# Mutating a nanobody against an XRE family transcriptional regulator

The site on this XRE family transcriptional regulator from Eubacteriales posed a problem of mixed chemistry. Its helices and connecting loops placed hydrophobic side chains among charges of both signs, so a binder had to cover greasy surface without leaving buried polar groups unpaired.

Target sequence: MSLEKNIARFIKNRGIQLTVISRATGIPYMALYDTFFNEKKERQIRGKELIAVSDFLGINPKEFTDNSDGEGTREK

Starting nanobody: DVQLVESGGGLVQPGGSLRLSCAASGRSIRTDLVGWFRQAPGKAREFVVAIHGNYPINDAVSLEGRFTISRDNAKNTVYLQINSLRPEDTAVYYCASSRRVNDDTLYRPSAFDYWGQGTLVTVSS

The predicted pose of the binder on its target:
Amino acid sequence: MSLEKNIARFIKNRGIQLTVISRATGIPYMALYDTFFNEKKERQIRGKELIAVSDFLGINPKEFTDNSDGEGTREK
Amino acid sequence: DVQLVESGGGLVQPGGSLRLSCAASGRSIRTDLVGWFRQAPGKAREFVVAIHGNYPINDAVSLEGRFTISRDNAKNTVYLQINSLRPEDTAVYYCASSRRVNDDTLYRPSAFDYWGQGTLVTVSS
Repeated sequence: MSLEKNIARFIKNRGIQLTVISRATGIPYMALYDTFFNEKKERQIRGKELIAVSDFLGINPKEFTDNSDGEGTREK
Repeated sequence: DVQLVESGGGLVQPGGSLRLSCAASGRSIRTDLVGWFRQAPGKAREFVVAIHGNYPINDAVSLEGRFTISRDNAKNTVYLQINSLRPEDTAVYYCASSRRVNDDTLYRPSAFDYWGQGTLVTVSS
């Protein structure tokens, strides 16, 4: 599962709205939507966006690479 | 699941400053929404400021620039710096946390699942 899909699962499981992320980080809502939830586009997250989103979520993005469970890897 | 304990309240002169602490135990609050509320005598509990990750979440009160939220994840603690204190800031200050962030209720006490017991800030005349 891709980095973007793992982070999207974290966002969904926590009930975090993209509008909140967009307001906090300054990333346009549609960029977030196309990255995390638009299955047809599967937009790749940009490096600066990943930093900002990770800072907002309080996550370490390394824990959300392939083979993670969408809450960060603890049993890898 | 998480216990929150506020500290740092006390009696201060107008124009003074205080730093309030919200220490968490039981689990990490690194990925939680953490907020500060206050309740003056005879008033409803009101939102002051919150933080998610490293991003402050503000409203009209925090936009005056007198209230600054920060965190120290190594200590599992969130801080509220209050500057230029005024008598109308006299209140019990509460720390609260939630694992969820819902834009519709973000500024309401109902959005927060866990609460501290509060710390009293009194600003004398």

The nanobody began with all three binding loops engaged: CDR1 near target Arg14 and Gly58, CDR2 around target Asp55 and Phe56, and CDR3 along the target stretch from Ile16 to Arg23. Numbering is sequential along each chain and follows no antibody scheme.

Each step mutated the reference, meaning the best nanobody so far. All structures and changes in binding were predicted, not measured.

## Step 1: Tyr55Asp

Tyr55 in CDR2 rested against target Ala24, Thr25, Asp55 and Phe56. With aspartate there, the nanobody was predicted to bind far more weakly, and the reference stood. The variant could not be placed reliably on the target. It had probably lost a broad packing surface while bringing a negative charge close to target Asp55.

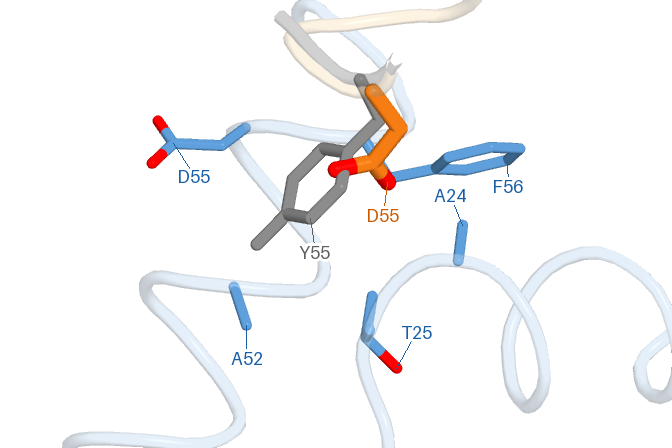
Tyr55Asp overlaid on the reference pose, with the old side chain gray, the new one orange, and target residues including Ala24, Asp55 and Phe56 blue. The close-ups each come from a single predicted structure, whose polar contacts are dashed; the text follows the consensus of the predictions, so the two can differ.

## Step 2: Asn102Tyr

Asn102 in CDR3 formed a hydrogen bond with target Gln17. Tyrosine came out about level in the prediction and was not adopted. Its ring lay against Gln17, suggesting that packing roughly made up for the lost bond.

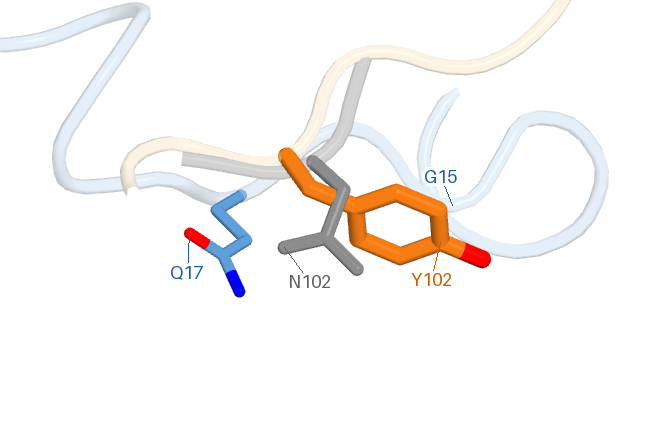
Asn102Tyr beside target Gly15 and Gln17.

## Step 3: Thr31Ser

Thr31 in CDR1 touched target Phe10 and Gly58 and hydrogen-bonded to target Arg14 through both backbone and side chain. Serine was predicted to boost binding, and this variant became the reference.

Ser31 kept the backbone bond to Arg14 and added a hydrogen bond to the Gly58 backbone, while binder Asp32 gained a salt bridge with Arg14. Removing threonine's methyl group may have let the loop settle into a better polar fit.

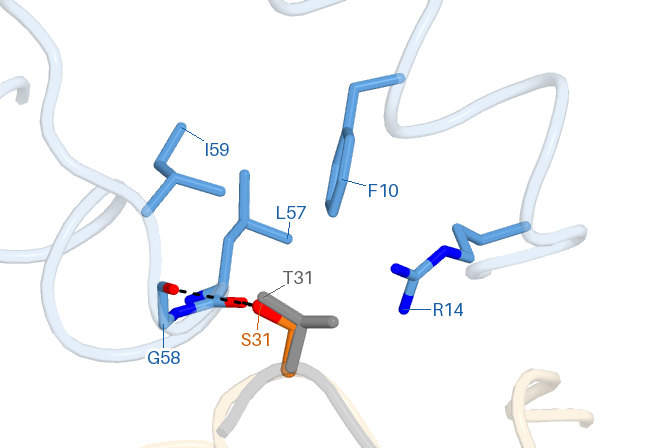
Thr31Ser among target Phe10, Arg14 and Gly58.

## Step 4: Ser31Asp

The new Ser31, bonded to target Arg14 and Gly58, was changed to aspartate. The variant came out far behind in the prediction, so serine stayed. No dependable complex emerged. Although a nearby arginine might attract a carboxylate, aspartate cannot donate a hydrogen bond as serine and threonine can, and its charge may have been unwelcome beside the target's backbone oxygens.

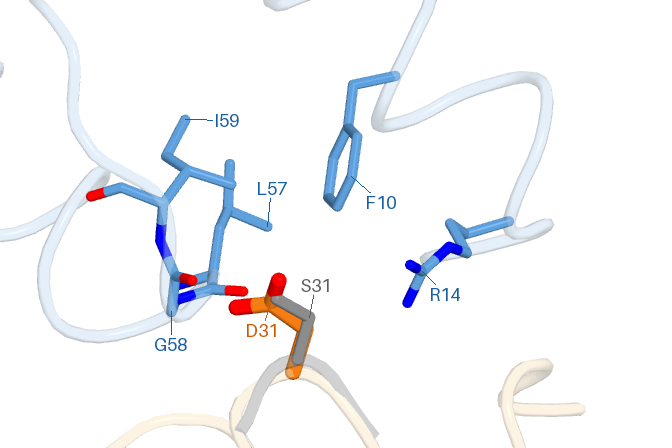
Ser31Asp overlaid on the reference pose, near target Phe10, Arg14 and Gly58.

## Step 5: His52Gln and Arg99Ile

His52 in CDR2 hydrogen-bonded to the backbone of target Phe56 and leaned on that residue and target Leu57. Arg99 in CDR3 lay against target Arg14, putting two positive charges together. The double mutant was expected to be a stronger binder, and both mutations were carried forward.

Gln52 preserved the bond and packing with Phe56, while Ile99 only grazed target Arg14 and Ile16. Binder Val101 gained backbone hydrogen bonds with target Gly15 and Gln17, and binder Leu106 reached target Val20. Relief of charge repulsion plausibly helped CDR3 seat itself, but neither mutation was tested alone.

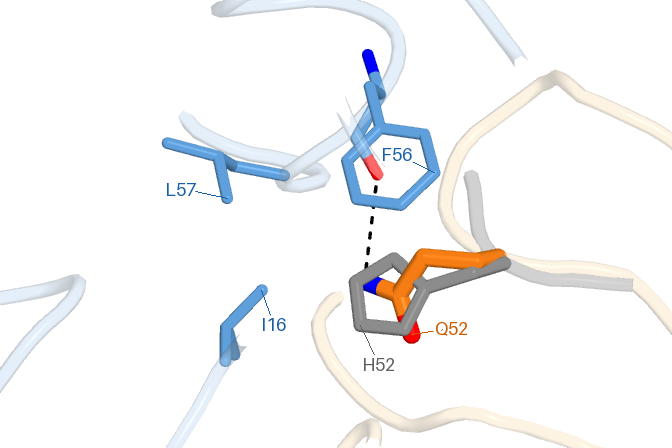
His52Gln with target Ile16, Phe56 and Leu57.

## Step 6: Asn54His

Asn54 in CDR2 met target Asp55 through a hydrogen bond between their backbones. Histidine was predicted to diminish binding and was dropped. That bond survived, but binder Val101 lost its bond to target Gly15, and binder Leu106 left target Val20. The ring may have shifted the nanobody enough to disturb CDR3.

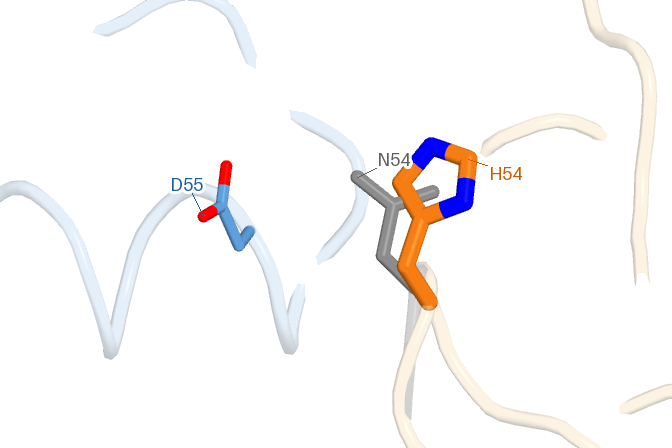
Asn54His next to target Asp55.

## Step 7: Asn54His and Asn102Ser

In the reference, Asn54 held its backbone bond to target Asp55, while Asn102 by now only brushed target Gln17 and Val20. With histidine and serine in their places, the variant scored below the reference in predicted binding, and neither was kept.

Ser102 hydrogen-bonded to Gln17, and binder Arg30 gained a salt bridge with target Glu75. However, His54 touched Asp55 without the backbone bond, and binder Val101 again lost its bond to target Gly15. The new contacts apparently did not repay the lost backbone pairing.

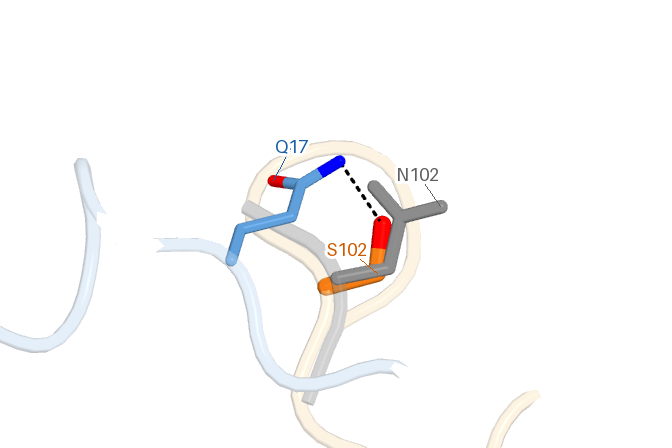
Asn102Ser next to target Gln17.

## Step 8: Ser98Leu and Asn102Ser

Both mutations fell in CDR3, where Ser98 had no lasting target contact and Asn102 skimmed target Gln17 and Val20. The pair was predicted to bind much more weakly and was discarded.

Leu98 also made no steady contact, and Ser102 rested on Gln17. Binder Asp103 and Leu106 both lost their packing against Val20, and binder Val101 lost its bond to target Gly15. A bulky leucine may have distorted the loop, though its effect was not isolated.

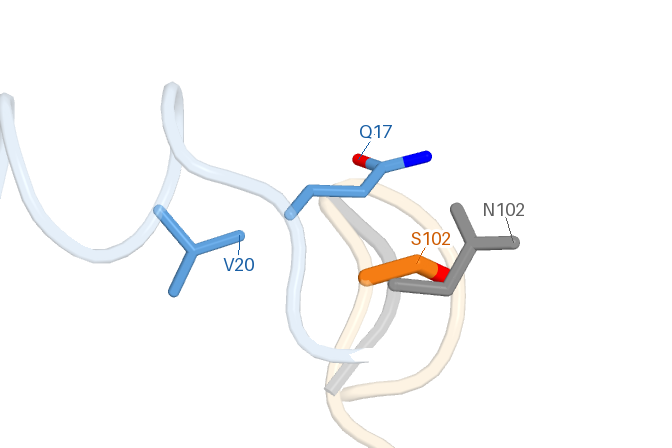
Asn102Ser with target Gln17 and Val20.

## Step 9: Asn54His and Phe112Tyr

Asn54, backbone-bonded to target Asp55, was mutated along with CDR3 Phe112, which had no regular partner on the target. The variant came out behind in the prediction, leaving the reference unchanged.

His54 scarcely reached Asp55, and Tyr112 gained no contact. The links from binder Val101 to target Gly15 and from binder Leu106 to target Val20 disappeared, as with Asn54His alone, so histidine may have been enough to explain the result.

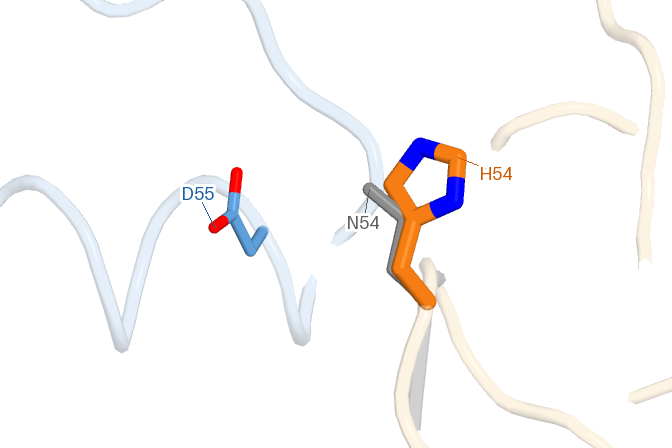
Asn54His shown with target Asp55.

## Step 10: Asn54Lys and Thr105Tyr

Asn54 offered target Asp55 only its backbone bond, and Thr105 in CDR3 had no stable target contact. With lysine and tyrosine, the nanobody was predicted to bind more tightly and became the reference.

Lys54 retained the backbone bond, packed against Asp55 and formed a salt bridge with it. Tyr105 found no steady partner, and binder Leu106 slipped off target Val20. Pairing a flexible, positive side chain with the acid was the likeliest benefit, although a contribution from Tyr105 could not be excluded.

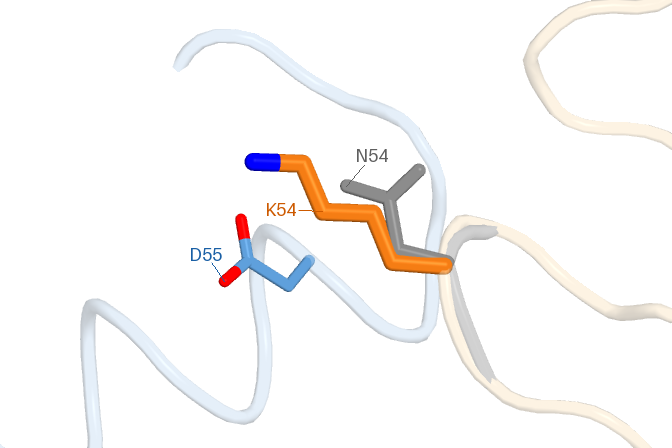
Asn54Lys beside target Asp55.

## Step 11: Lys54His

Lys54, with its backbone bond, packing and salt bridge to target Asp55, was replaced by histidine. This was predicted to diminish binding sharply, so lysine remained.

His54 kept only the packing, and binder Asp103 lost its hydrogen bond to target Thr19. Histidine is shorter and mostly uncharged at neutral pH, which probably made it a poor partner for the acid. Since it had also trailed asparagine, lost charge was unlikely to be the whole explanation.

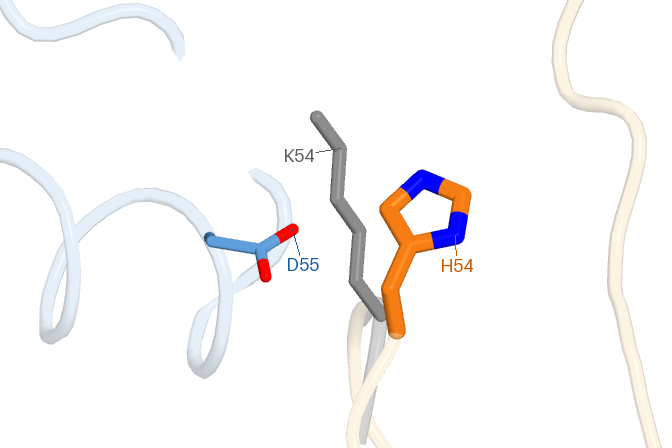
Lys54His beside target Asp55.

## Step 12: Arg30Leu and Val101Pro

Arg30 in CDR1 hydrogen-bonded to the backbone of target Gly58 and formed a salt bridge with target Glu63. Val101 in CDR3 paired its backbone with target Gly15 and Gln17 and packed against target Ile16 and Val20. The double mutant was expected to be a far weaker binder and was set aside.

Its position on the target was uncertain. Leucine cannot form a salt bridge, and proline lacks a backbone amide hydrogen to donate, so either mutation could have been responsible.

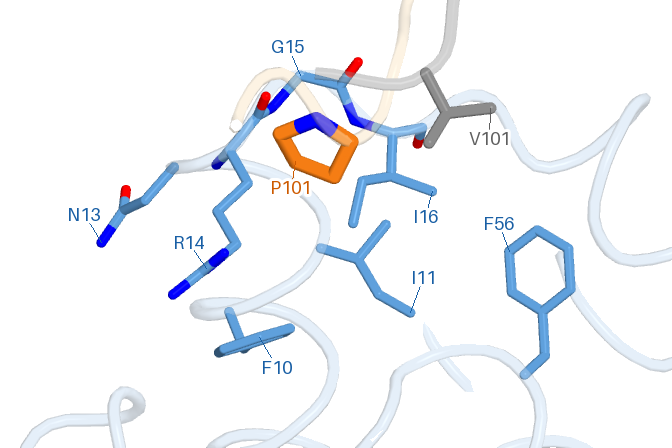
Val101Pro overlaid on the reference pose, near target Arg14, Gly15 and Ile16.

## Step 13: Gln52Leu and Asp103Asn

Gln52 touched target Phe56 and bonded to its backbone. Asp103 in CDR3 hydrogen-bonded to target Gln17 and Thr19, lay against target Val20 and formed a salt bridge with target Arg23. The variant scored far below the reference in predicted binding and was not retained.

No trustworthy bound arrangement was found. Leucine removed a side chain's hydrogen-bonding ability and asparagine removed the charge facing Arg23. Both were plausible costs, but they could not be separated.

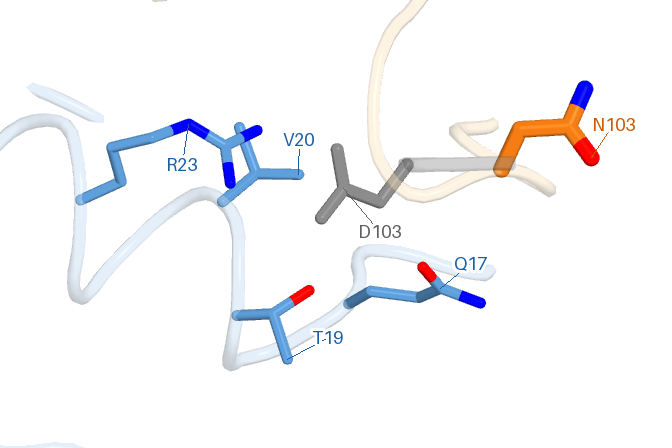
Asp103Asn overlaid on the reference pose, with target Gln17, Thr19, Val20 and Arg23.

## Step 14: Ser28Thr

Ser28 in CDR1 had no persistent contact with the target. Threonine left predicted binding about the same, and the reference kept serine. Thr28 only grazed Lys76 at the target's C-terminus, probably too lightly to matter.

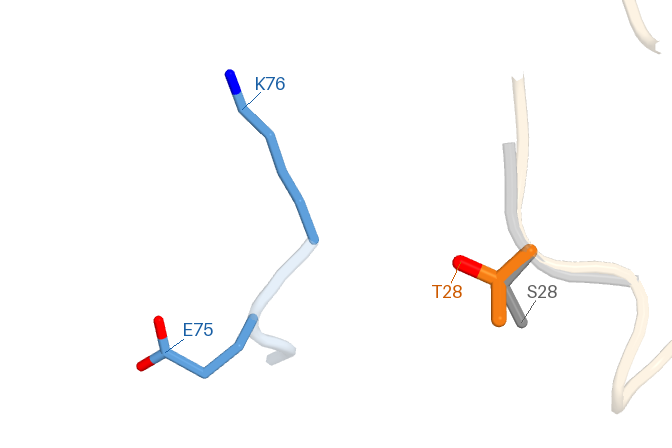
Ser28Thr near target Glu75 and Lys76.

## Step 15: Ala111Gly

Ala111 in CDR3 made no steady contact with the target. The glycine variant came out ahead in the prediction and became the reference.

Gly111 made none either, but binder Leu106 returned to target Val20, while binder Asn102 lost a hydrogen bond to target Gln17 that the previous reference had shown. Glycine's backbone freedom may have let the loop adjust, though the contacts did not clearly explain the gain.

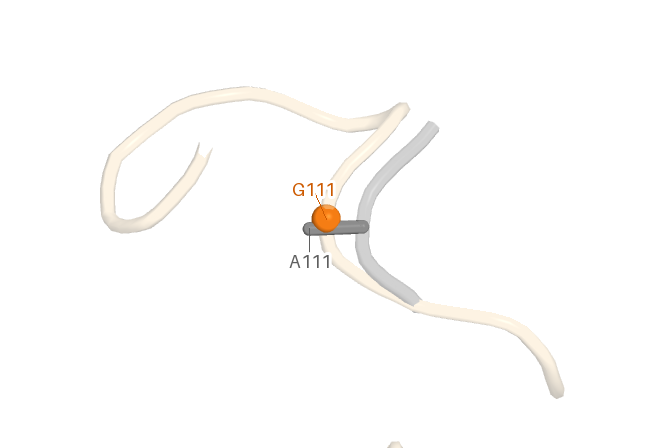
Ala111Gly, with no target residue near enough to be drawn.

## Step 16: Tyr55Met

Binder Tyr55 still covered target Ala24, Thr25, Asp55 and Phe56. With methionine, the nanobody was predicted to bind far more weakly, so tyrosine stayed.

Met55 reached Ala24, Thr25 and Phe56 but not Asp55, and binder Gln52 gained a hydrogen bond to the backbone of target Leu57. Hydrophobic character alone seemed insufficient, perhaps because a flexible chain could not fill the space as a flat, rigid ring did.

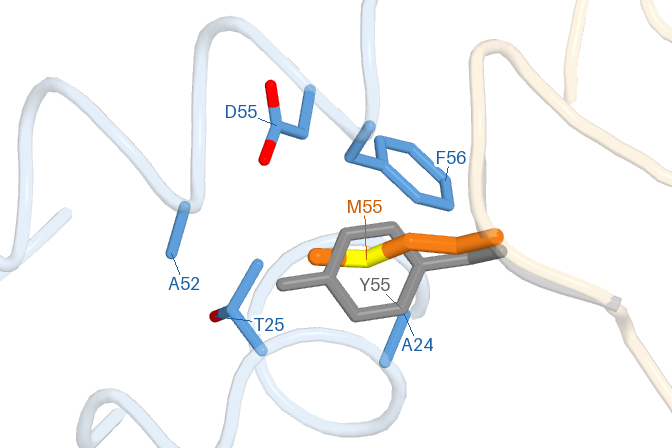
Tyr55Met among target Ala24, Thr25, Asp55 and Phe56.

## Step 17: Tyr55Gly and Arg100Val

Tyr55, seated on that same target patch, was mutated together with CDR3 Arg100, which lightly touched target Arg14 and Gly15. The variant came out far behind in the prediction and was dropped.

It had no reliable placement on the target. Losing the ring was the likely cause, given the other substitutions at binder position 55, but Arg100Val was never tested separately.

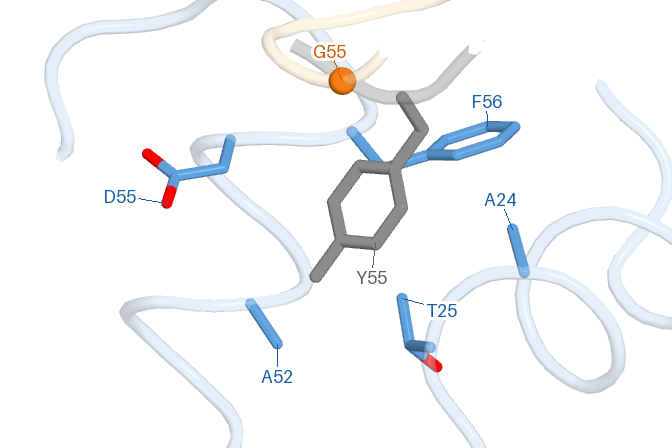
Tyr55Gly overlaid on the reference pose, with target Ala24, Thr25, Asp55 and Phe56.

## The resulting nanobody

The best design was the reference from step 15, carrying Thr31Ser, His52Gln, Asn54Lys, Arg99Ile, Thr105Tyr and Ala111Gly. It was expected to be a far stronger binder than the starting nanobody, and its interface was modelled with confidence.

Final sequence: DVQLVESGGGLVQPGGSLRLSCAASGRSIRSDLVGWFRQAPGKAREFVVAIQGKYPINDAVSLEGRFTISRDNAKNTVYLQINSLRPEDTAVYYCASSIRVNDDYLYRPSGFDYWGQGTLVTVSS

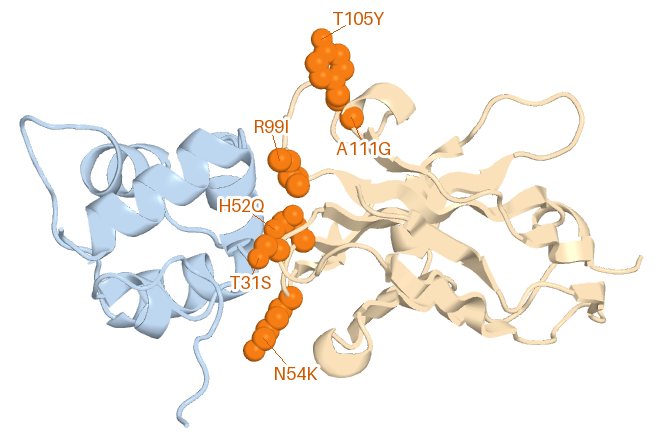
The whole final complex, with the target pale blue, the nanobody pale orange and the side chains that differ from the start as orange spheres.

## What the predictions favored

In CDR1, the predictions favored a small hydroxyl side chain at position 31, bonded to the backbone of target Leu57 and Gly58. Complementary charges flanked it, with binder Arg30 facing target Glu63 and binder Asp32 facing target Arg14.

In CDR2, they favored a hydrogen-bond donor at 52, backbone pairing from 53 and 54 to target Phe56 and Asp55, and lysine at 54 opposite that acid. Position 55 did best with its tyrosine ring over target Ala24, Thr25 and Phe56.

In CDR3, the favored design used Val101 for backbone bonds and hydrophobic packing, Asp103 to meet target Thr19 and Arg23, and Leu106 to cover target Val20. Binder positions 28 and 102 tolerated the single mutations tried, while glycine at 111 helped without a steady contact of its own.

The predictions disfavored aspartate at binder position 31, histidine at 54 and every tested replacement of Tyr55. Paired mutations suggested, less certainly, avoiding bulk at 98, a positive charge at 99, proline at 101, and loss of the charge or hydrogen-bonding groups at 30, 52 and 103.